The target is a transcription regulator TrmB N-terminal domain-containing protein from the TACK group.

Target sequence: MVGTMNILSVALKLLGMGRGEERLARHIYRKCGCTVSEIEKELKISRRTIYKNLIKLVKVGIVRRIPSEVNGRLAYMYHPLSSKELADLIKSRLDEVLGREEDVDSGTG

Starting nanobody, numbered sequentially rather than by an antibody scheme: QVQLVESGGGLVQAGGSLRLSCAASGFTFPPEFMYWYRQAPGKEREWVAAISLDSDYIEYADSVKGRFTISRDNAKNTVYLQMNSLKPEDTAVYYCYVDEPSDYWGQGTQVTVSA

In silico complex, binder last:
Amino acid sequence: MVGTMNILSVALKLLGMGRGEERLARHIYRKCGCTVSEIEKELKISRRTIYKNLIKLVKVGIVRRIPSEVNGRLAYMYHPLSSKELADLIKSRLDEVLGREEDVDSGTG
Amino acid sequence: QVQLVESGGGLVQAGGSLRLSCAASGFTFPPEFMYWYRQAPGKEREWVAAISLDSDYIEYADSVKGRFTISRDNAKNTVYLQMNSLKPEDTAVYYCYVDEPSDYWGQGTQVTVSA
């Protein structure tokens, strides 16, 4: 059975993520959710650098972020996808690249 | 539709102070970071300051450190730049910026510091 981290590696390469994004994605997936503040303390990378890499991960869909409140202050929580959600993401992006939108349910006769 | 509107610019003598405001709208939740940039005539736009959502992370360009203070009020979705000990070299159009969900710039506010 292929583990989530192996599927994550495929998604990162497919979506053109670099080393900075990869480091953050692996951290988020191992921790199963965290704030930018927590990542900063744990990885000892500047919060601004973390944010710039995180926004790319959110934009491509590899992590999701959820509005929250931590210690009475507004924050985002950054969460991993499940292995199924990652696989679905990979399939969806491959379909877009390969031009298979016309074959989606309505196109098969 | 994200919209950023700067205000508070003007003409001030060297050594004086100005406070800039940037009102942000179109966000359902405040952005992780808000930024100030500036652009002097004939120069490239340069970063000035950044502030995190929780205001615990604040960073300044070396040229303004100790003189400028960034702050934000998430209830009003507004970021401020308090500029003290202004120098002629601070003369520029000052821009508010966010980079989520994509790059958004305000129209800018002119700051002119006379000798």

All structures and changes in binding described here come from prediction, not from measurement.

## Variant 1: Tyr35Leu

Tyr35Leu, in CDR1, comes out behind the starting design in the prediction, so the start remains the current lead. The tyrosine only grazes target Arg48, Tyr51 and Lys52, yet with leucine the binder cannot be placed reliably. Such light contacts do not readily explain the loss.

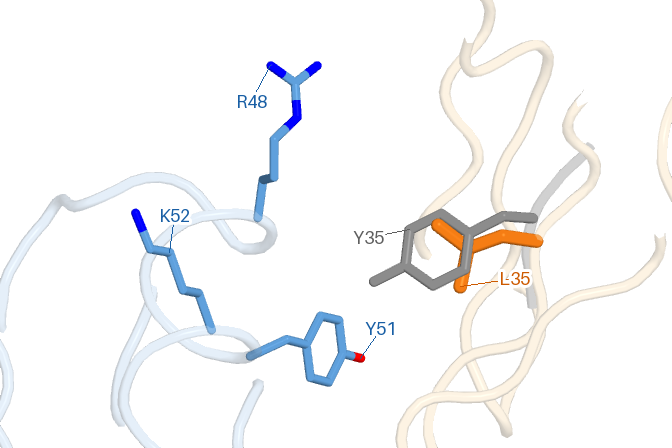
Tyr35Leu beside target Arg48, Tyr51 and Lys52, with the old side chain gray, the new one orange and target residues blue. Only one of the repeated predictions is pictured each time, with dashes for its possible hydrogen bonds; the text goes by what most predictions agree on, which may be fewer bonds.

## Variant 2: Phe29Leu

The CDR1 edit Phe29Leu falls far behind in the prediction. Phenylalanine lies against target Pro67, Leu74, Ala75 and Tyr76, with a backbone hydrogen bond to Tyr76. The variant has no dependable binding mode. Leucine is also hydrophobic, but probably cannot cover these strand residues as a flat ring does.

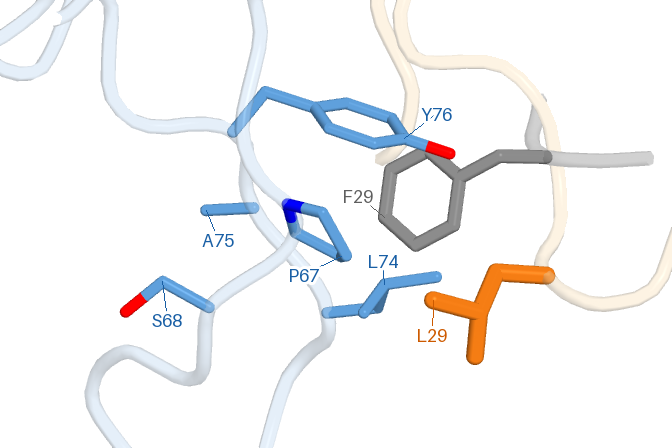
Phe29Leu near target Pro67, Leu74, Ala75 and Tyr76.

## Variant 3: Phe29Glu

Phe29Glu also comes out far behind the current lead. Its placement is uncertain, but in the original arrangement a carboxylate would face target Pro67 and Leu74. These nonpolar side chains would presumably offer little in return for stripping water from a charge.

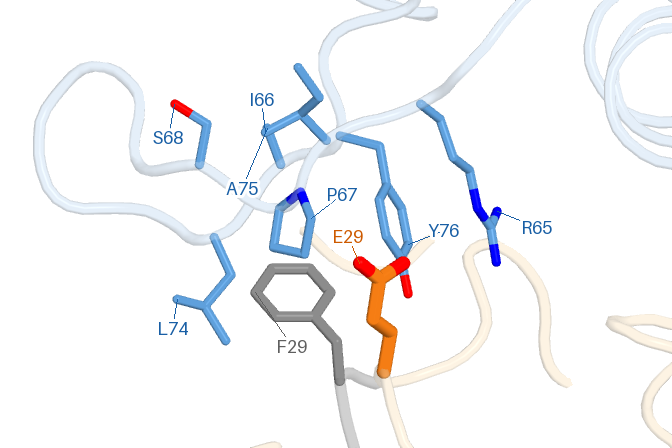
Phe29Glu overlaid on the earlier pose, near target Pro67, Leu74 and Tyr76.

## Variant 4: Phe33Tyr

Adding a hydroxyl in CDR1 with Phe33Tyr puts the variant far behind. The original ring rests against target Arg47, Arg48 and Tyr51 on a helix, and no convincing complex emerges after the edit. The site may lack either room or a hydrogen-bond partner for the hydroxyl.

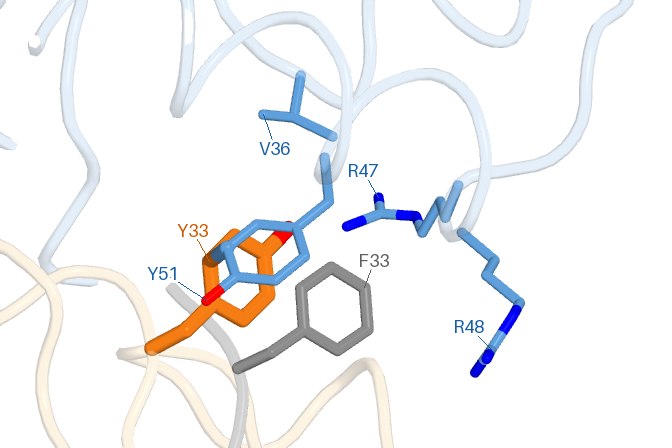
Phe33Tyr with target Val36, Arg47, Arg48 and Tyr51.

## Variant 5: Leu53Phe

In CDR2, Leu53Phe trails the current lead by a wide margin. Leucine fits against target Leu74, Ala75 and Tyr76, whereas the phenylalanine variant finds no clear position. Since both residues are nonpolar, size or shape is the likelier difficulty.

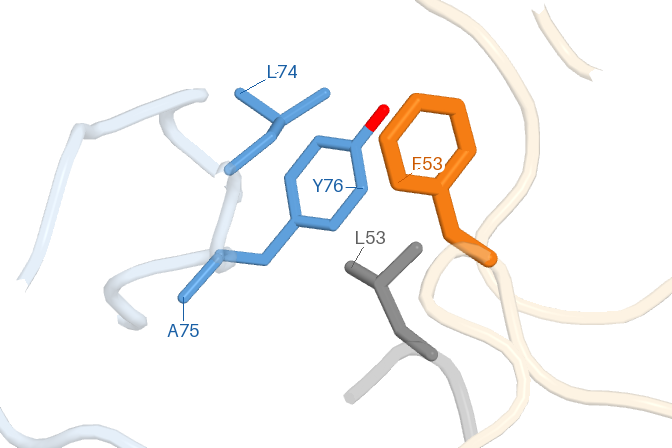
Leu53Phe beside target Leu74, Ala75 and Tyr76.

## Variant 6: Phe29Val

The prediction places Phe29Val far behind, without a trustworthy arrangement of the two chains. Valine is short and branches close to the backbone, so it probably cannot span the target surface from Pro67 to Tyr76 that phenylalanine covers.

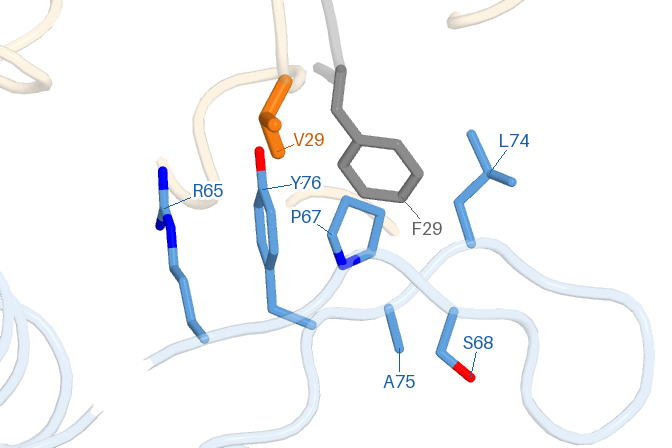
Phe29Val laid onto the earlier pose, with target Pro67, Leu74 and Tyr76.

## Variant 7: Glu32Thr

Glu32Thr, in CDR1, comes out far behind. Glutamate sits against target Tyr51, Tyr76 and Tyr78 and forms a hydrogen bond with Tyr78. Threonine's contacts cannot be assigned. It can also form hydrogen bonds, but may be too short to reach this partner.

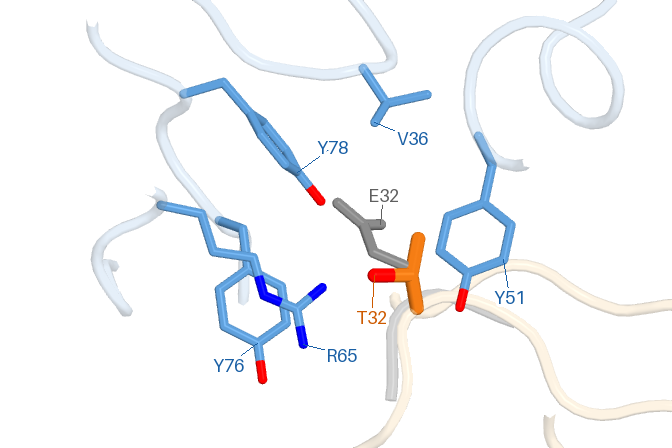
Glu32Thr overlaid on the earlier pose, among target Tyr51, Tyr76 and Tyr78.

## Variant 8: Glu32Tyr

With Glu32Tyr, the binder comes out behind the current lead, and its docking is unresolved. An aromatic ring might seem suited to the target's cluster of tyrosines. However, it probably cannot reproduce the way a slender glutamate accepts a hydrogen bond from target Tyr78.

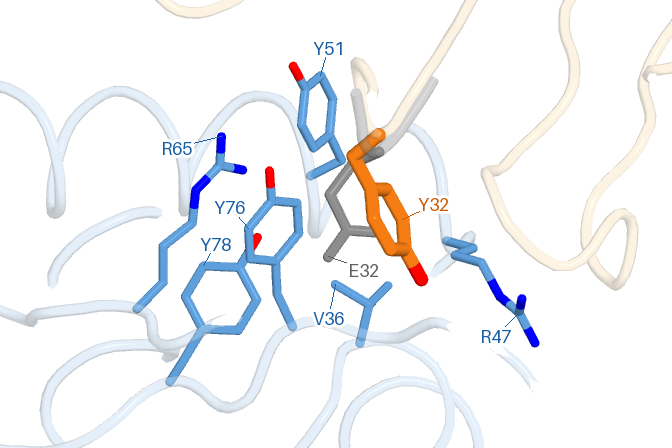
Glu32Tyr superimposed on the earlier pose, near target Tyr51, Tyr76 and Tyr78.

## Variant 9: Tyr57Val

The CDR2 edit Tyr57Val lands far behind in the prediction. Tyrosine lies along target Arg47 and Arg48, and without it the binder has no settled orientation. Aromatic faces pair well with arginine's flat, charged group, an interaction that valine would be expected to lose.

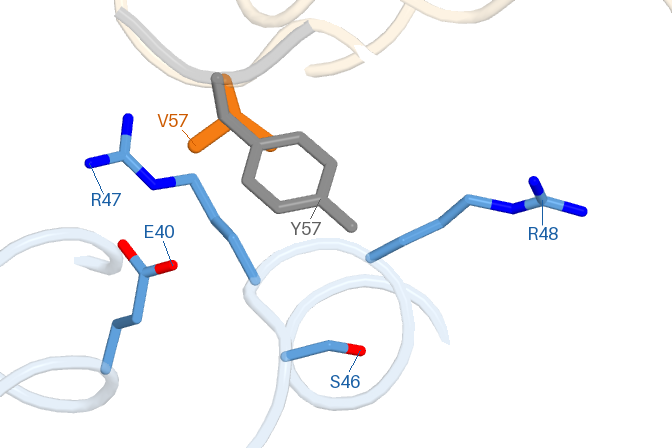
Tyr57Val laid onto the earlier pose, beside target Arg47 and Arg48.

## Variant 10: Phe29Trp

Enlarging the ring with Phe29Trp leaves the variant far behind, with no reliable model of the complex. Aromatic character alone thus appears insufficient. The target patch formed by Pro67, Leu74, Ala75 and Tyr76 seems to select for phenylalanine's dimensions too.

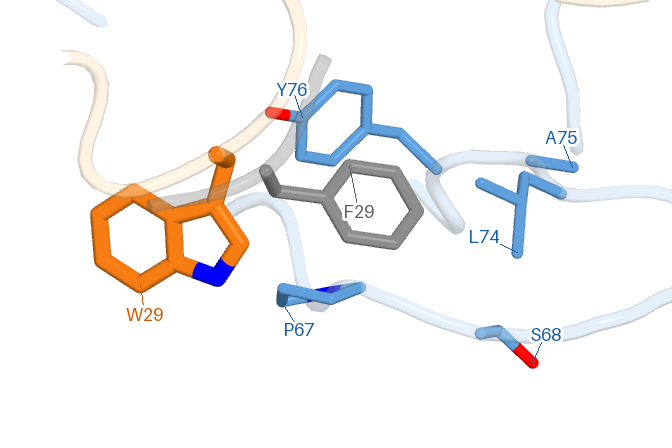
Phe29Trp overlaid on the earlier pose, with target Pro67, Leu74, Ala75 and Tyr76.

## Variant 11: Pro101Glu

Pro101Glu, in CDR3, comes out ahead in the prediction and is carried forward in the current lead. Proline has no consistent target contact, and glutamate only brushes target Lys59.

The larger changes lie elsewhere. Binder Asp99 gains a salt bridge to target Lys59, and exchanges its packing and earlier hydrogen bond with target Tyr51 for a backbone hydrogen bond. Binder Glu32 stops packing against target Tyr78 but keeps its hydrogen bond. Removing proline's constraint may let the loop settle differently, while the added negative charge may suit the nearby lysine.

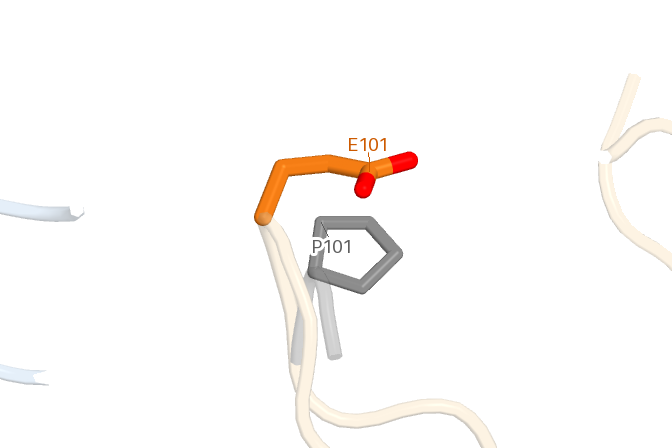
Pro101Glu, with no target residue close enough to be drawn.

## Variant 12: Phe33Leu

Made on the new current lead, Phe33Leu comes out behind. Leucine keeps the contact with target Tyr51 but loses those with Arg47 and Arg48. Binder Glu32, Ser52 and Tyr57 gain interactions with target Tyr51, while binder Asp99 loses its backbone hydrogen bond there. Binder Trp47 also parts from target Arg48, and binder Glu32 from target Val36. Taken with Phe33Tyr, this suggests that a plain phenyl ring best fits this helix.

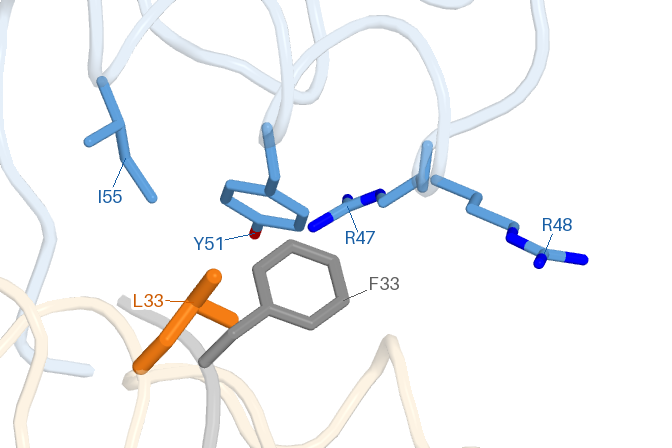
Phe33Leu beside target Arg47, Arg48 and Tyr51.

## Variant 13: Glu32Met

Glu32Met falls far behind in the prediction. In the current lead, glutamate touches target Val36, Tyr51 and Tyr76 and hydrogen-bonds to Tyr78. Methionine has comparable reach but yields no well-defined complex, suggesting that the carboxylate matters as well as the length.

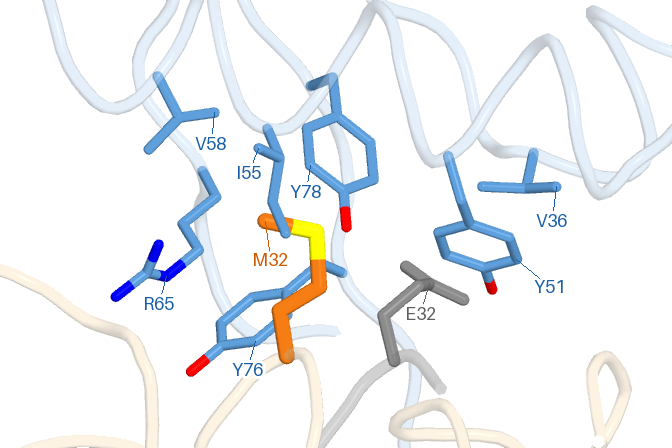
Glu32Met among target Val36, Tyr51, Tyr76 and Tyr78.

## Variant 14: Leu53Glu

Introducing a charge with Leu53Glu puts the binder far behind and leaves its position in doubt. Leucine meets target Leu74 and Ala75, a nonpolar surface that probably accommodates glutamate poorly. Together with Leu53Phe, this points to a need for a medium-sized hydrophobic residue.

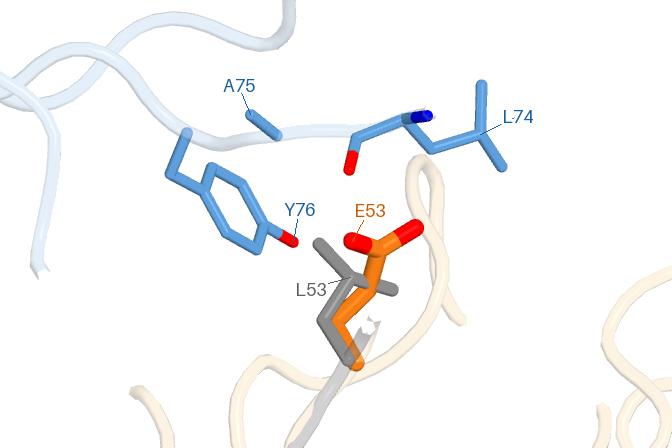
Leu53Glu superimposed on the earlier pose, near target Leu74, Ala75 and Tyr76.

## Variant 15: Glu32Leu

The Glu32Leu variant comes out far behind, and its contacts cannot be read with confidence. Leucine's side chain cannot hydrogen-bond to target Tyr78. As with threonine, tyrosine and methionine, the likely shortcoming is the absence of a strong acceptor at a suitable distance.

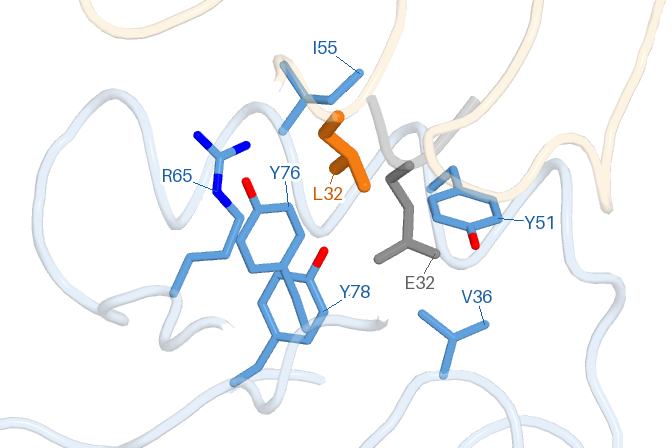
Glu32Leu with target Val36, Tyr51, Tyr76 and Tyr78.

## Variant 16: Pro30Leu

Pro30Leu, in CDR1, finishes far behind the current lead. Proline rests on target Leu74 and makes a backbone hydrogen bond to Tyr76, whereas the variant cannot be docked convincingly. This proline may hold its loop in a shape that matches the target strand.

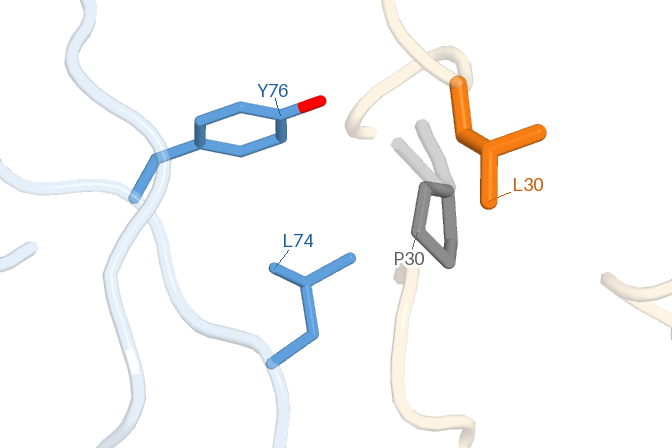
Pro30Leu beside target Leu74 and Tyr76.

## Variant 17: Phe29Tyr

The prediction puts Phe29Tyr behind. Tyrosine retains contact with target Pro67 and Tyr76 but loses Leu74 and Ala75. Binder Leu53 also leaves target Ala75, and binder Asp54 loses its salt bridge to target Arg47. The hydroxyl may displace the ring enough to disturb CDR2, although this closest analogue costs less than the other replacements of binder Phe29.

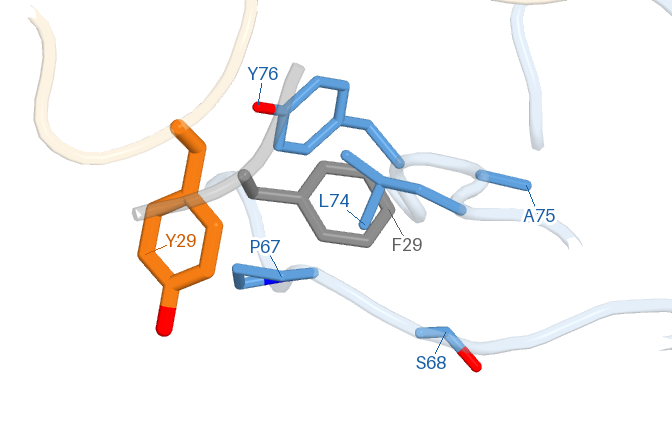
Phe29Tyr near target Pro67, Leu74, Ala75 and Tyr76.

## Variant 18: Asp99Ser

In CDR3, Asp99Ser comes out far behind. Aspartate forms a salt bridge with target Lys59 and a backbone hydrogen bond with target Tyr51, while the serine variant has no secure placement. A backbone bond could in principle survive the edit, so the lost charge is the more plausible cause.

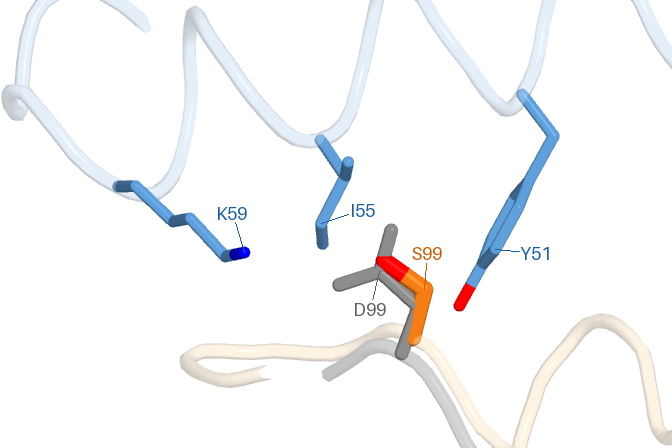
Asp99Ser with target Tyr51, Ile55 and Lys59.

## Variant 19: Asp103Glu

The CDR3 edit Asp103Glu comes out ahead in the prediction and joins the current lead. Both side chains only skim target Lys59, so the contacts do not explain the gain. The longer glutamate might position its charge more favorably.

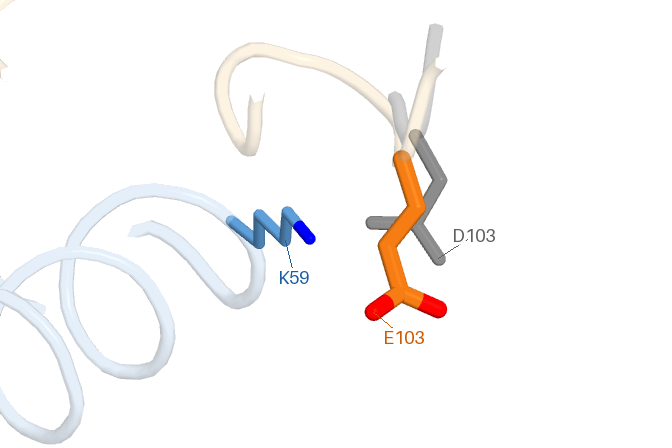
Asp103Glu near target Lys59.

## The resulting design

The best design overall combines Pro101Glu and Asp103Glu: QVQLVESGGGLVQAGGSLRLSCAASGFTFPPEFMYWYRQAPGKEREWVAAISLDSDYIEYADSVKGRFTISRDNAKNTVYLQMNSLKPEDTAVYYCYVDEESEYWGQGTQVTVSA

It comes out far ahead of the starting nanobody in the prediction, and its interface is modelled with moderate confidence.

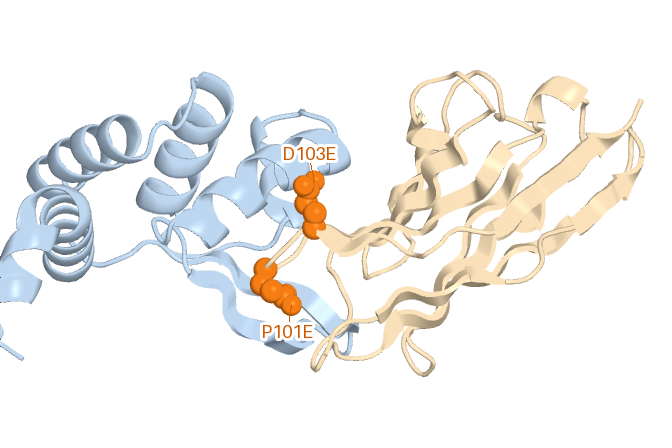
The final complex, with the target pale blue, the binder pale orange and the side chains from Pro101Glu and Asp103Glu as orange spheres.

Against the target's strands, the predictions favor closely fitted nonpolar residues: binder Phe29, Pro30 and Leu53. Against the helix bearing target Arg47, Arg48 and Tyr51, they favor aromatic rings, namely binder Phe33, Tyr35 and Tyr57. Framework Trp47 also meets this helix but is untested.

Acidic residues supply the main polar contacts. Binder Glu32 hydrogen-bonds to target Tyr78, and binder Asp99 pairs with target Lys59. Binder Asp54, Asp56, Glu59 and Glu100 form modelled salt bridges with target Arg47, Arg73, Arg48 and Arg65 respectively, though no variant tests them.

The predictions disfavor resizing the fitted side chains, adding hydroxyls to binder Phe29 or Phe33, placing a negative charge at 29 or 53, and removing the carboxylate at 32 or 99. They favor keeping this core intact and placing glutamate at binder positions 101 and 103, on the rim of the interface near target Lys59.